Designing a nanobody against an HTH cro/C1-type domain-containing protein

Target, an HTH cro/C1-type domain-containing protein: MIDRPAQAGRYRHHRYRLAALFHHHHHNNHRETHHMTTTETAVEAPVEVYPPTYTEGLGELVRAHRMYLGLSQRDLAARLGMDRRDYQHIETGRDKCPPGLISKLDALSDEFAEQVDKVIAEAIASGGITIAVSNSGEPQDEWDRLVAGRAAIETDAEAPITLTIVGKQTTGRFAR

Starting nanobody, numbered sequentially rather than by an antibody scheme: EVQLVESGGGLVQAGGSLRLSCVASGIINRDSRMAWYRQPPGNERDWVATIMGSMRIFADSVKGRFTVSRDNAKNTLYLQMNSLEPEDTATYYCWDSYNDIWGQGTLVTVSS

Predicted starting complex, target first:
Amino acid sequence: MIDRPAQAGRYRHHRYRLAALFHHHHHNNHRETHHMTTTETAVEAPVEVYPPTYTEGLGELVRAHRMYLGLSQRDLAARLGMDRRDYQHIETGRDKCPPGLISKLDALSDEFAEQVDKVIAEAIASGGITIAVSNSGEPQDEWDRLVAGRAAIETDAEAPITLTIVGKQTTGRFAR
Amino acid sequence: EVQLVESGGGLVQAGGSLRLSCVASGIINRDSRMAWYRQPPGNERDWVATIMGSMRIFADSVKGRFTVSRDNAKNTLYLQMNSLEPEDTATYYCWDSYNDIWGQGTLVTVSS
Repeated sequence: MIDRPAQAGRYRHHRYRLAALFHHHHHNNHRETHHMTTTETAVEAPVEVYPPTYTEGLGELVRAHRMYLGLSQRDLAARLGMDRRDYQHIETGRDKCPPGLISKLDALSDEFAEQVDKVIAEAIASGGITIAVSNSGEPQDEWDRLVAGRAAIETDAEAPITLTIVGKQTTGRFAR
Repeated sequence: EVQLVESGGGLVQAGGSLRLSCVASGIINRDSRMAWYRQPPGNERDWVATIMGSMRIFADSVKGRFTVSRDNAKNTLYLQMNSLEPEDTATYYCWDSYNDIWGQGTLVTVSS
């Protein structure tokens, strides 16, 4: 019906996210894991300098968010409203990570994870679902493809998610 | 206040097709989750299909036969139903998650 999906067991999957992004954020009061933002507040870098080329720094954390999302540098830069080259220089550690960027990435990663959880919850409530995604190449369509793909990989074995492309059906259509 | 109005229901023979429309009469969030449900006679309302962004999500009972789409310029949600079966007979309802509202429904009857 219109019943809400049962609470999903997605929490085990975000252990990877906790390692990089850990912060407390819940929806529906899910009092599970004690998230914490992968907080750049860890000003454990006491120096005023930018991350050096030989040390792990904020550029690697920026890259980790992008890899978690599955986005290209171009698509993430566009979503952040940044020039692509400026983004690239930050990710590689050539340029300083500007204030607020890590917080934006945390929020974006949380939004992605929440959307994945909602899709999985729907699959669980229905005992399995089929999702048709658009492969237009448009940034929002690519985001939605990534959400659907992540959900399909992470879903419960008892709640399979089948992926198809908009406008293409697996069977049943007449030729012509 | 937002209202949803379904249309396009009617009597159709098995194997036939129908296209349902759901028109919103107010402001809806174009990225919001919208869905189609159906209530067969004497039964509870069952989920049919959801559109969320560009994802189109279907119950197993209708996959391959139904498609869902949205025209944001017209504030309209569509359900294209093909290869209809008598079991598809139901009142079909549109739902908008952002406003948590339902339409009044449109009856679809599939005769054998």

All structures and binding outcomes here are computed predictions, and none comes from an experiment.

Step 1. In the binder's CDR2, I57 rests against target I129 and I131, while F58 shares a backbone hydrogen bond with target T130. Are the replacements I57P and F58Y worth making? Result: Probably not; binding is predicted to fall sharply. No reliable complex emerges, so the starting nanobody remains the working design. Proline may distort the backbone where it pairs with a target strand.

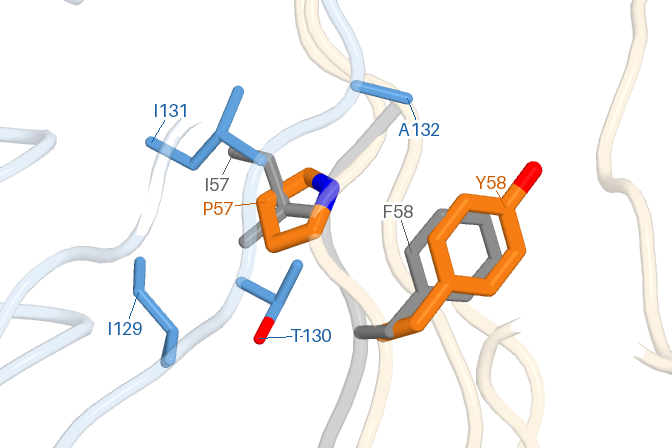
I57P and F58Y beside target I129, T130 and I131, with old side chains gray, new ones orange and target residues blue. Each close-up shows one of several predicted models, with close polar atoms joined by dashes; the text counts only contacts that most of the models share.

Step 2. Binder S54, also in CDR2, hydrogen-bonds to target D141 and D144, and F58 pairs with target T130. With S54T and F58Y, would the complex be more or less stable? Result: Far less stable, by prediction. The binder's placement becomes uncertain. Threonine's extra methyl might crowd the aspartates, although F58Y, present in both steps so far, could be responsible.

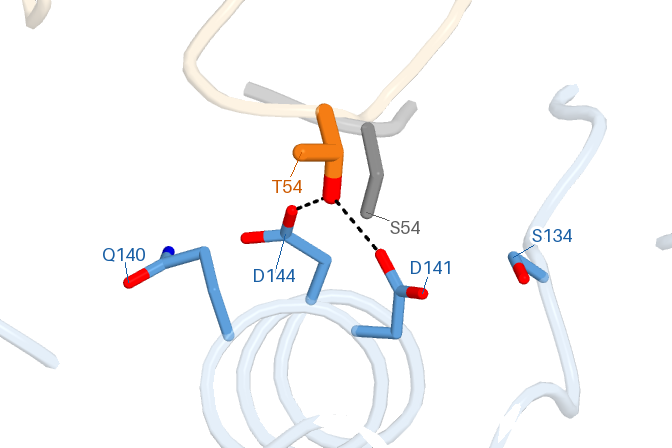
S54T near target D141 and D144.

Step 3. In CDR2, binder R56 pairs its backbone with target A132 and touches V166, while I57 meets target I129 and I131. Does a variant with R56Y and I57V bind less or more avidly than the working design? Result: Much less avidly, the prediction says. Its contacts cannot be assigned, but the shorter valine may cover the target isoleucines less fully.

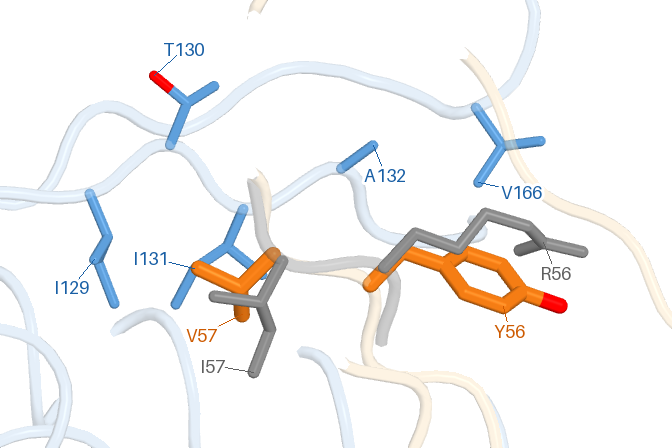
R56Y and I57V overlaid on the working design's pose, near target I129, I131, A132 and V166.

Step 4. Binder S54 bonds to target D141 and D144, and its CDR2 neighbour M55 nestles among target V119, I131, D144, V147 and A148. Are S54H and M55Y worthwhile? Result: Probably not; a large loss of binding is predicted. No dependable arrangement is found. Two rigid rings may be too bulky for sites that held a small hydroxyl and a flexible chain.

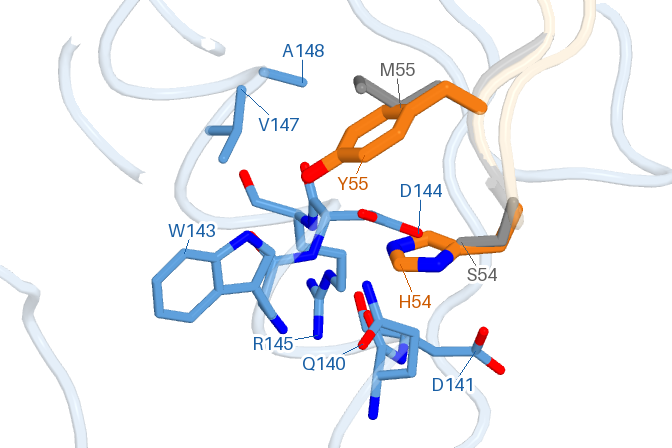
S54H and M55Y overlaid on the working design's pose, near target D141, D144, V147 and A148.

Step 5. Binder R56 contacts target A132 and V166, and I57 lies on target I129 and I131. Would R56N and I57L make the complex more or less stable? Result: Less stable, as modelled. The binding geometry is unresolved. Asparagine offers little nonpolar surface to V166, and leucine's different branching may fit the isoleucines poorly.

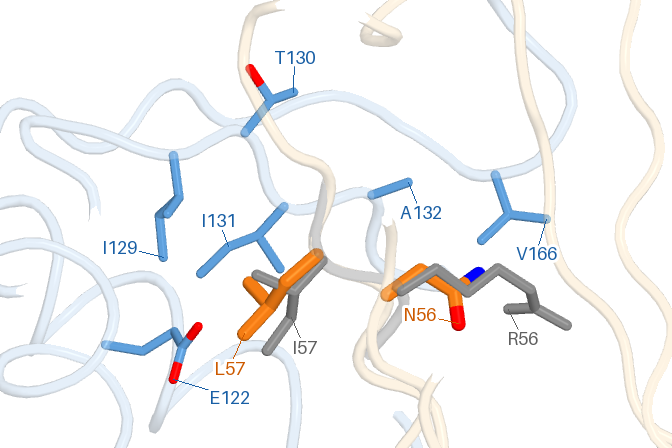
R56N and I57L superimposed on the working design's pose, beside target I129, I131, A132 and V166.

Step 6. Binder S54 engages target D141 and D144, while F58 bonds to the backbone of target T130. Does the nanobody bind less or more avidly with S54R and F58A? Result: Far less avidly, by computation, with no convincing placement. Arginine complements the aspartates in charge but may be too long, and alanine removes most of the side chain at 58.

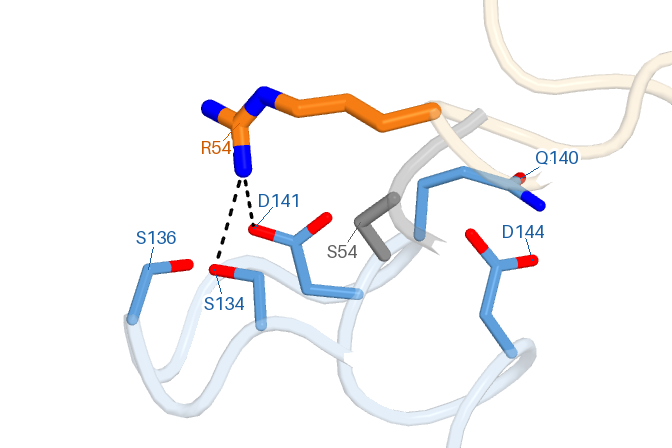
S54R near target S134, D141 and D144.

Step 7. Binder R56 and I57 run along a target strand, the first meeting A132 and nearby V166, the second I129 and I131. Is it worth introducing R56S and I57L? Result: Probably not; predicted binding drops steeply, and no clear interface forms. Step 5 also had I57L, so the deeper loss hints that serine suits position 56 even less than asparagine.

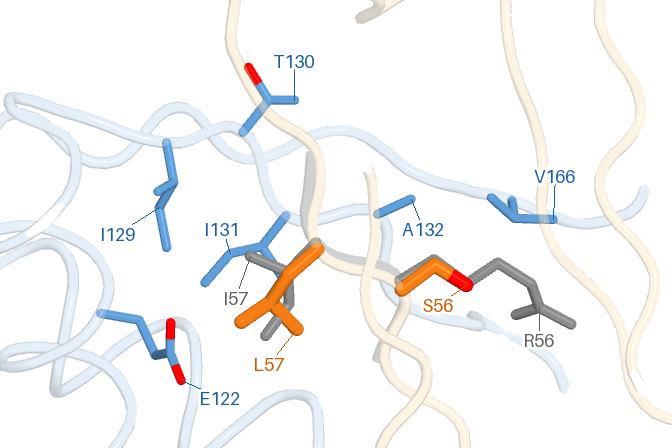
R56S and I57L with target I129, I131, A132 and V166.

Step 8. Binder R56 and F58 make backbone hydrogen bonds to target A132 and T130, respectively. If R56I and F58W went in, would the complex gain or lose stability? Result: It is expected to lose a great deal. The new contacts are uncertain. Tryptophan's bulk or isoleucine's branch near the backbone could disturb the strand pairing.

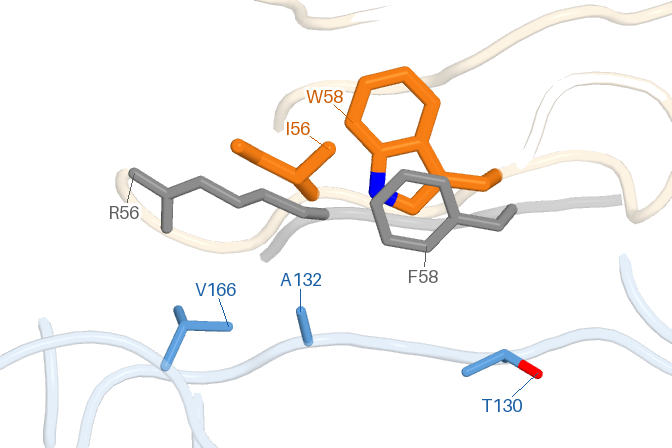
R56I and F58W beside target T130, A132 and V166.

Step 9. In CDR2, binder G53 only grazes target D144, while S54 bonds to both D141 and D144. Would G53A with S54I bind less or more avidly? Result: Much less avidly, according to the prediction, and without a settled orientation. Isoleucine has no hydroxyl for the aspartates, and alanine may restrict a turn that glycine allows.

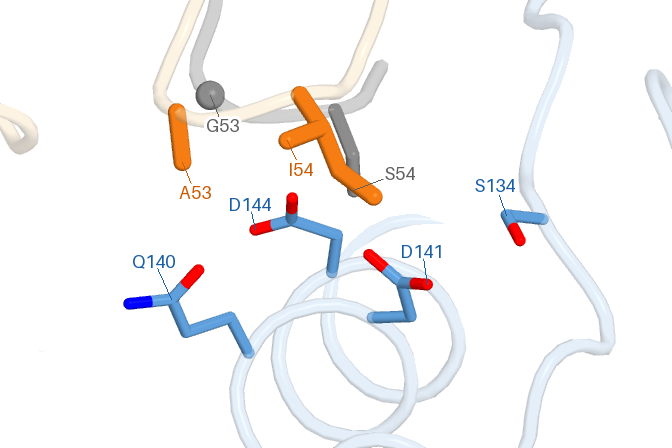
G53A and S54I near target D141 and D144.

Step 10. Binder M55 sits among target V119, I131, D144, V147 and A148, and R56 pairs with target A132. Would M55L and R56P pay off? Result: Probably not; much weaker binding is predicted. There is no trustworthy structure to inspect. Proline lacks the backbone NH used in strand pairing, and leucine may not reach as far as methionine.

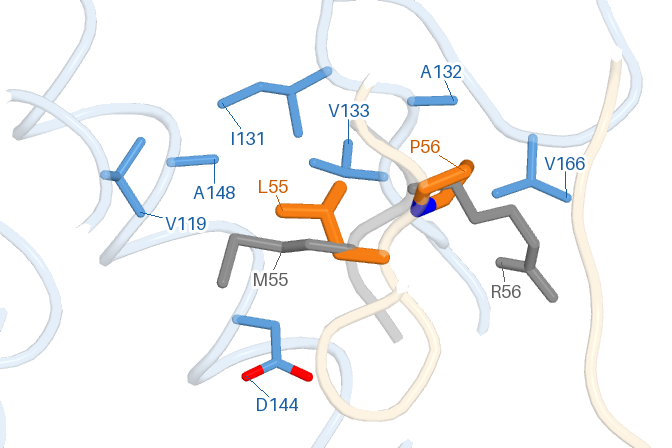
M55L and R56P overlaid on the working design's pose, near target V119, I131, A132 and V166.

Step 11. Binder M52, in CDR2, brushes target V119 and D144, while R56 contacts target A132 and V166. With M52S and R56L, would the complex be more or less stable? Result: Far more stable, as predicted by computation, and this becomes the working design. S52 only skims D144. L56 keeps the backbone bond and now presses against A132 as well as V166. Leucine plausibly suits this nonpolar patch, and serine may relieve crowding, but their contributions cannot be separated.

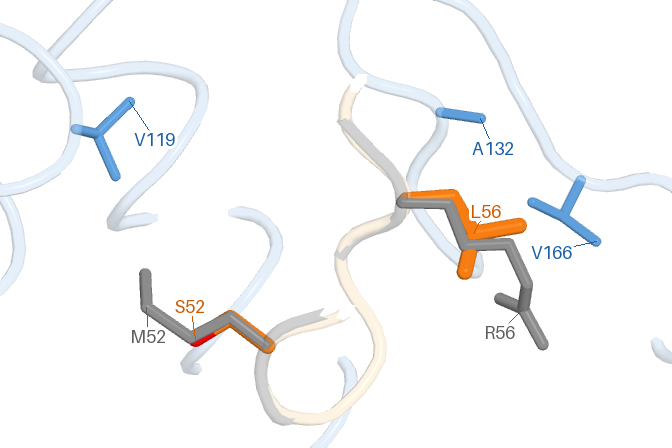
M52S and R56L with target V119, A132 and V166.

Step 12. Binder T50, in CDR2, makes marginal contact with target E122, and F58 pairs with target T130. Does adding T50S and F58I make the working design bind less or more avidly? Result: Less avidly, by prediction, so neither is kept. S50 hydrogen-bonds to E122 and I58 retains the backbone bond. In the binder's framework, W47 gains contact with E122, while D60 meets target I129 and bonds to T130. These added contacts do not explain the loss.

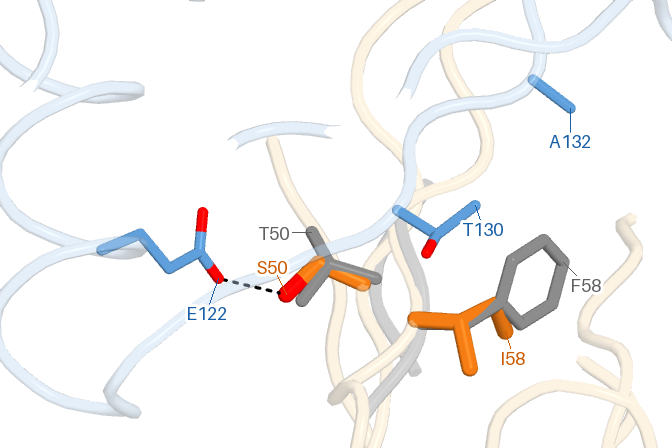
T50S and F58I near target E122, T130 and A132.

Step 13. Binder F58 shares its backbone bond with target T130, whereas Y98, in CDR3, has no lasting target contact. Are F58I and Y98E worth making? Result: Probably, yes. A gain in binding is predicted, and both join the working design. I58 keeps the bond, and E98 also lacks a steady partner. The binder shifts, bringing its CDR1 residues D31 and R33 against target Q140 and K118, respectively, and its W47 against target E122. That repositioning may underlie the gain. F58I also appeared in step 12, so it cannot take the credit alone.

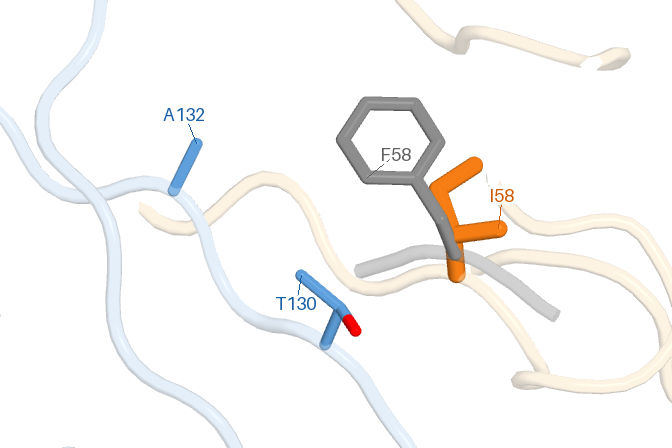
F58I beside target T130 and A132.

Step 14. Binder T50 now touches and hydrogen-bonds to target E122, and L56 lies against target A132 and V166. Would T50K and L56V leave the complex more or less stable? Result: Far less stable, as modelled. K50 forms a salt bridge with E122, while V56 keeps the backbone bond but loses the packing. The binder moves, and the three contacts gained in step 13 disappear. Valine may be too short, or lysine may push the partners out of alignment.

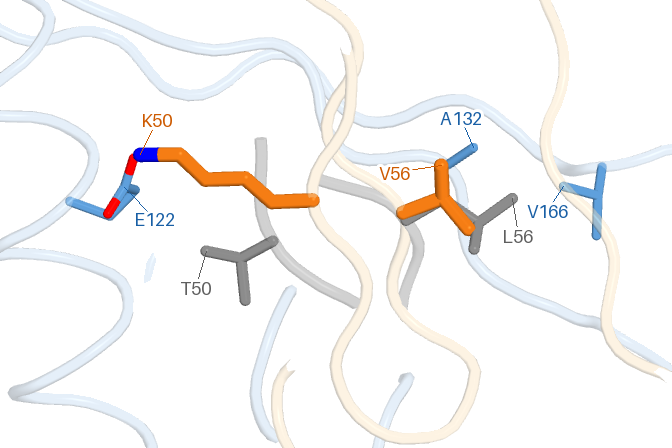
T50K and L56V with target E122, A132 and V166.

Step 15. Binder T50 bonds to target E122, and S54 to target D141 and D144. Does a variant carrying T50R and S54W bind less or more avidly? Result: Much less avidly, the computation suggests, with no reliable docking. As in earlier steps, enlarging these small residues may crowd the acidic sites, even when the charge is complementary.

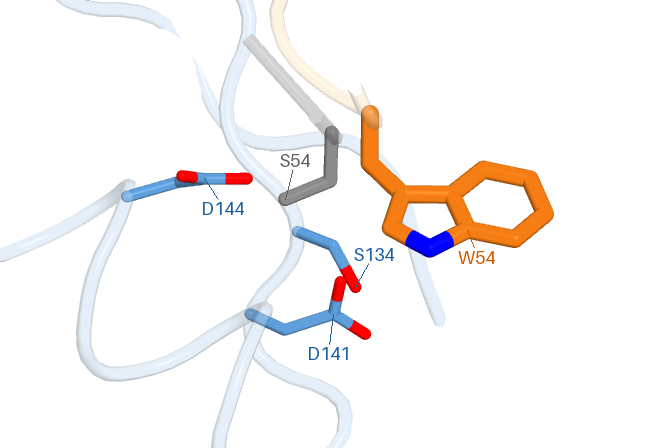
S54W near target S134, D141 and D144.

Step 16. Binder M55 contacts target V119, I131, D144, V147 and A148, while W95, in CDR3, has no consistent target partner. Are M55F and W95H worthwhile? Result: Probably not; binding is predicted to fall greatly, and the interface is left undefined. Phenylalanine may fit the methionine site poorly, or losing tryptophan may unsettle the nanobody itself.

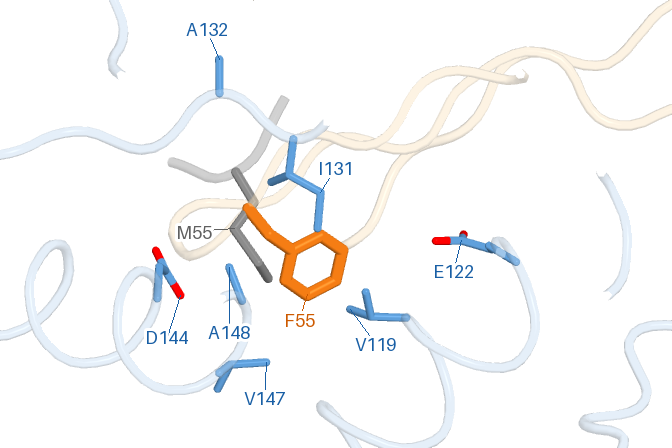
M55F superimposed on the working design's pose, among target V119, I131, D144, V147 and A148.

The best design is that of step 13, which carries M52S, R56L, F58I and Y98E and is predicted to bind far better than the start.

Final sequence: EVQLVESGGGLVQAGGSLRLSCVASGIINRDSRMAWYRQPPGNERDWVATISGSMLIIADSVKGRFTVSRDNAKNTLYLQMNSLEPEDTATYYCWDSENDIWGQGTLVTVSS

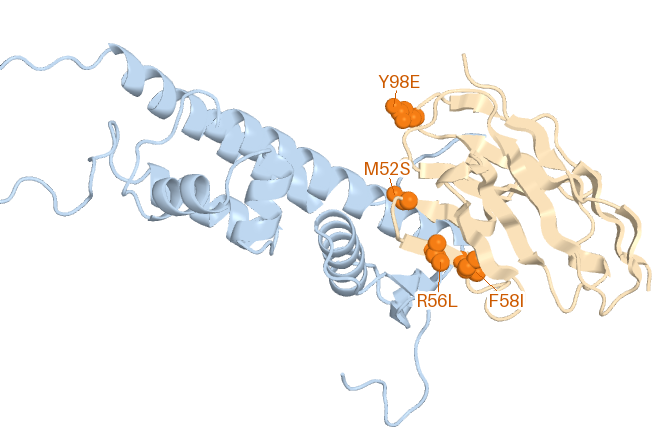
The whole final complex, with the target pale blue, the binder pale orange and side chains that differ from the start as orange spheres.

The predictions favor an interface carried by CDR2. Binder positions 56 and 58 pair their backbones with target A132 and T130, and the favored run of L56, I57 and I58 is aliphatic, with the first two covering target A132, V166, I129 and I131. Flexible M55 suits the largely nonpolar site around target V119, V147 and A148. Small hydroxyl side chains serve the acidic sites: binder S54 for target D141 and D144, and binder T50 for target E122. Around this core, binder R33 forms a salt bridge with E122, and framework residues W47, D60 and K63 hold the target stretch from E122 to T130.

The predictions disfavor variants with proline at binder position 56 or 57, anything larger than serine at 54, long basic side chains at 50, or the replacements tried for M55 and I57. Nonpolar character alone is no guarantee at 56, where the isoleucine and valine variants both lose. Because every replacement came paired with another, these preferences at single positions remain inferences.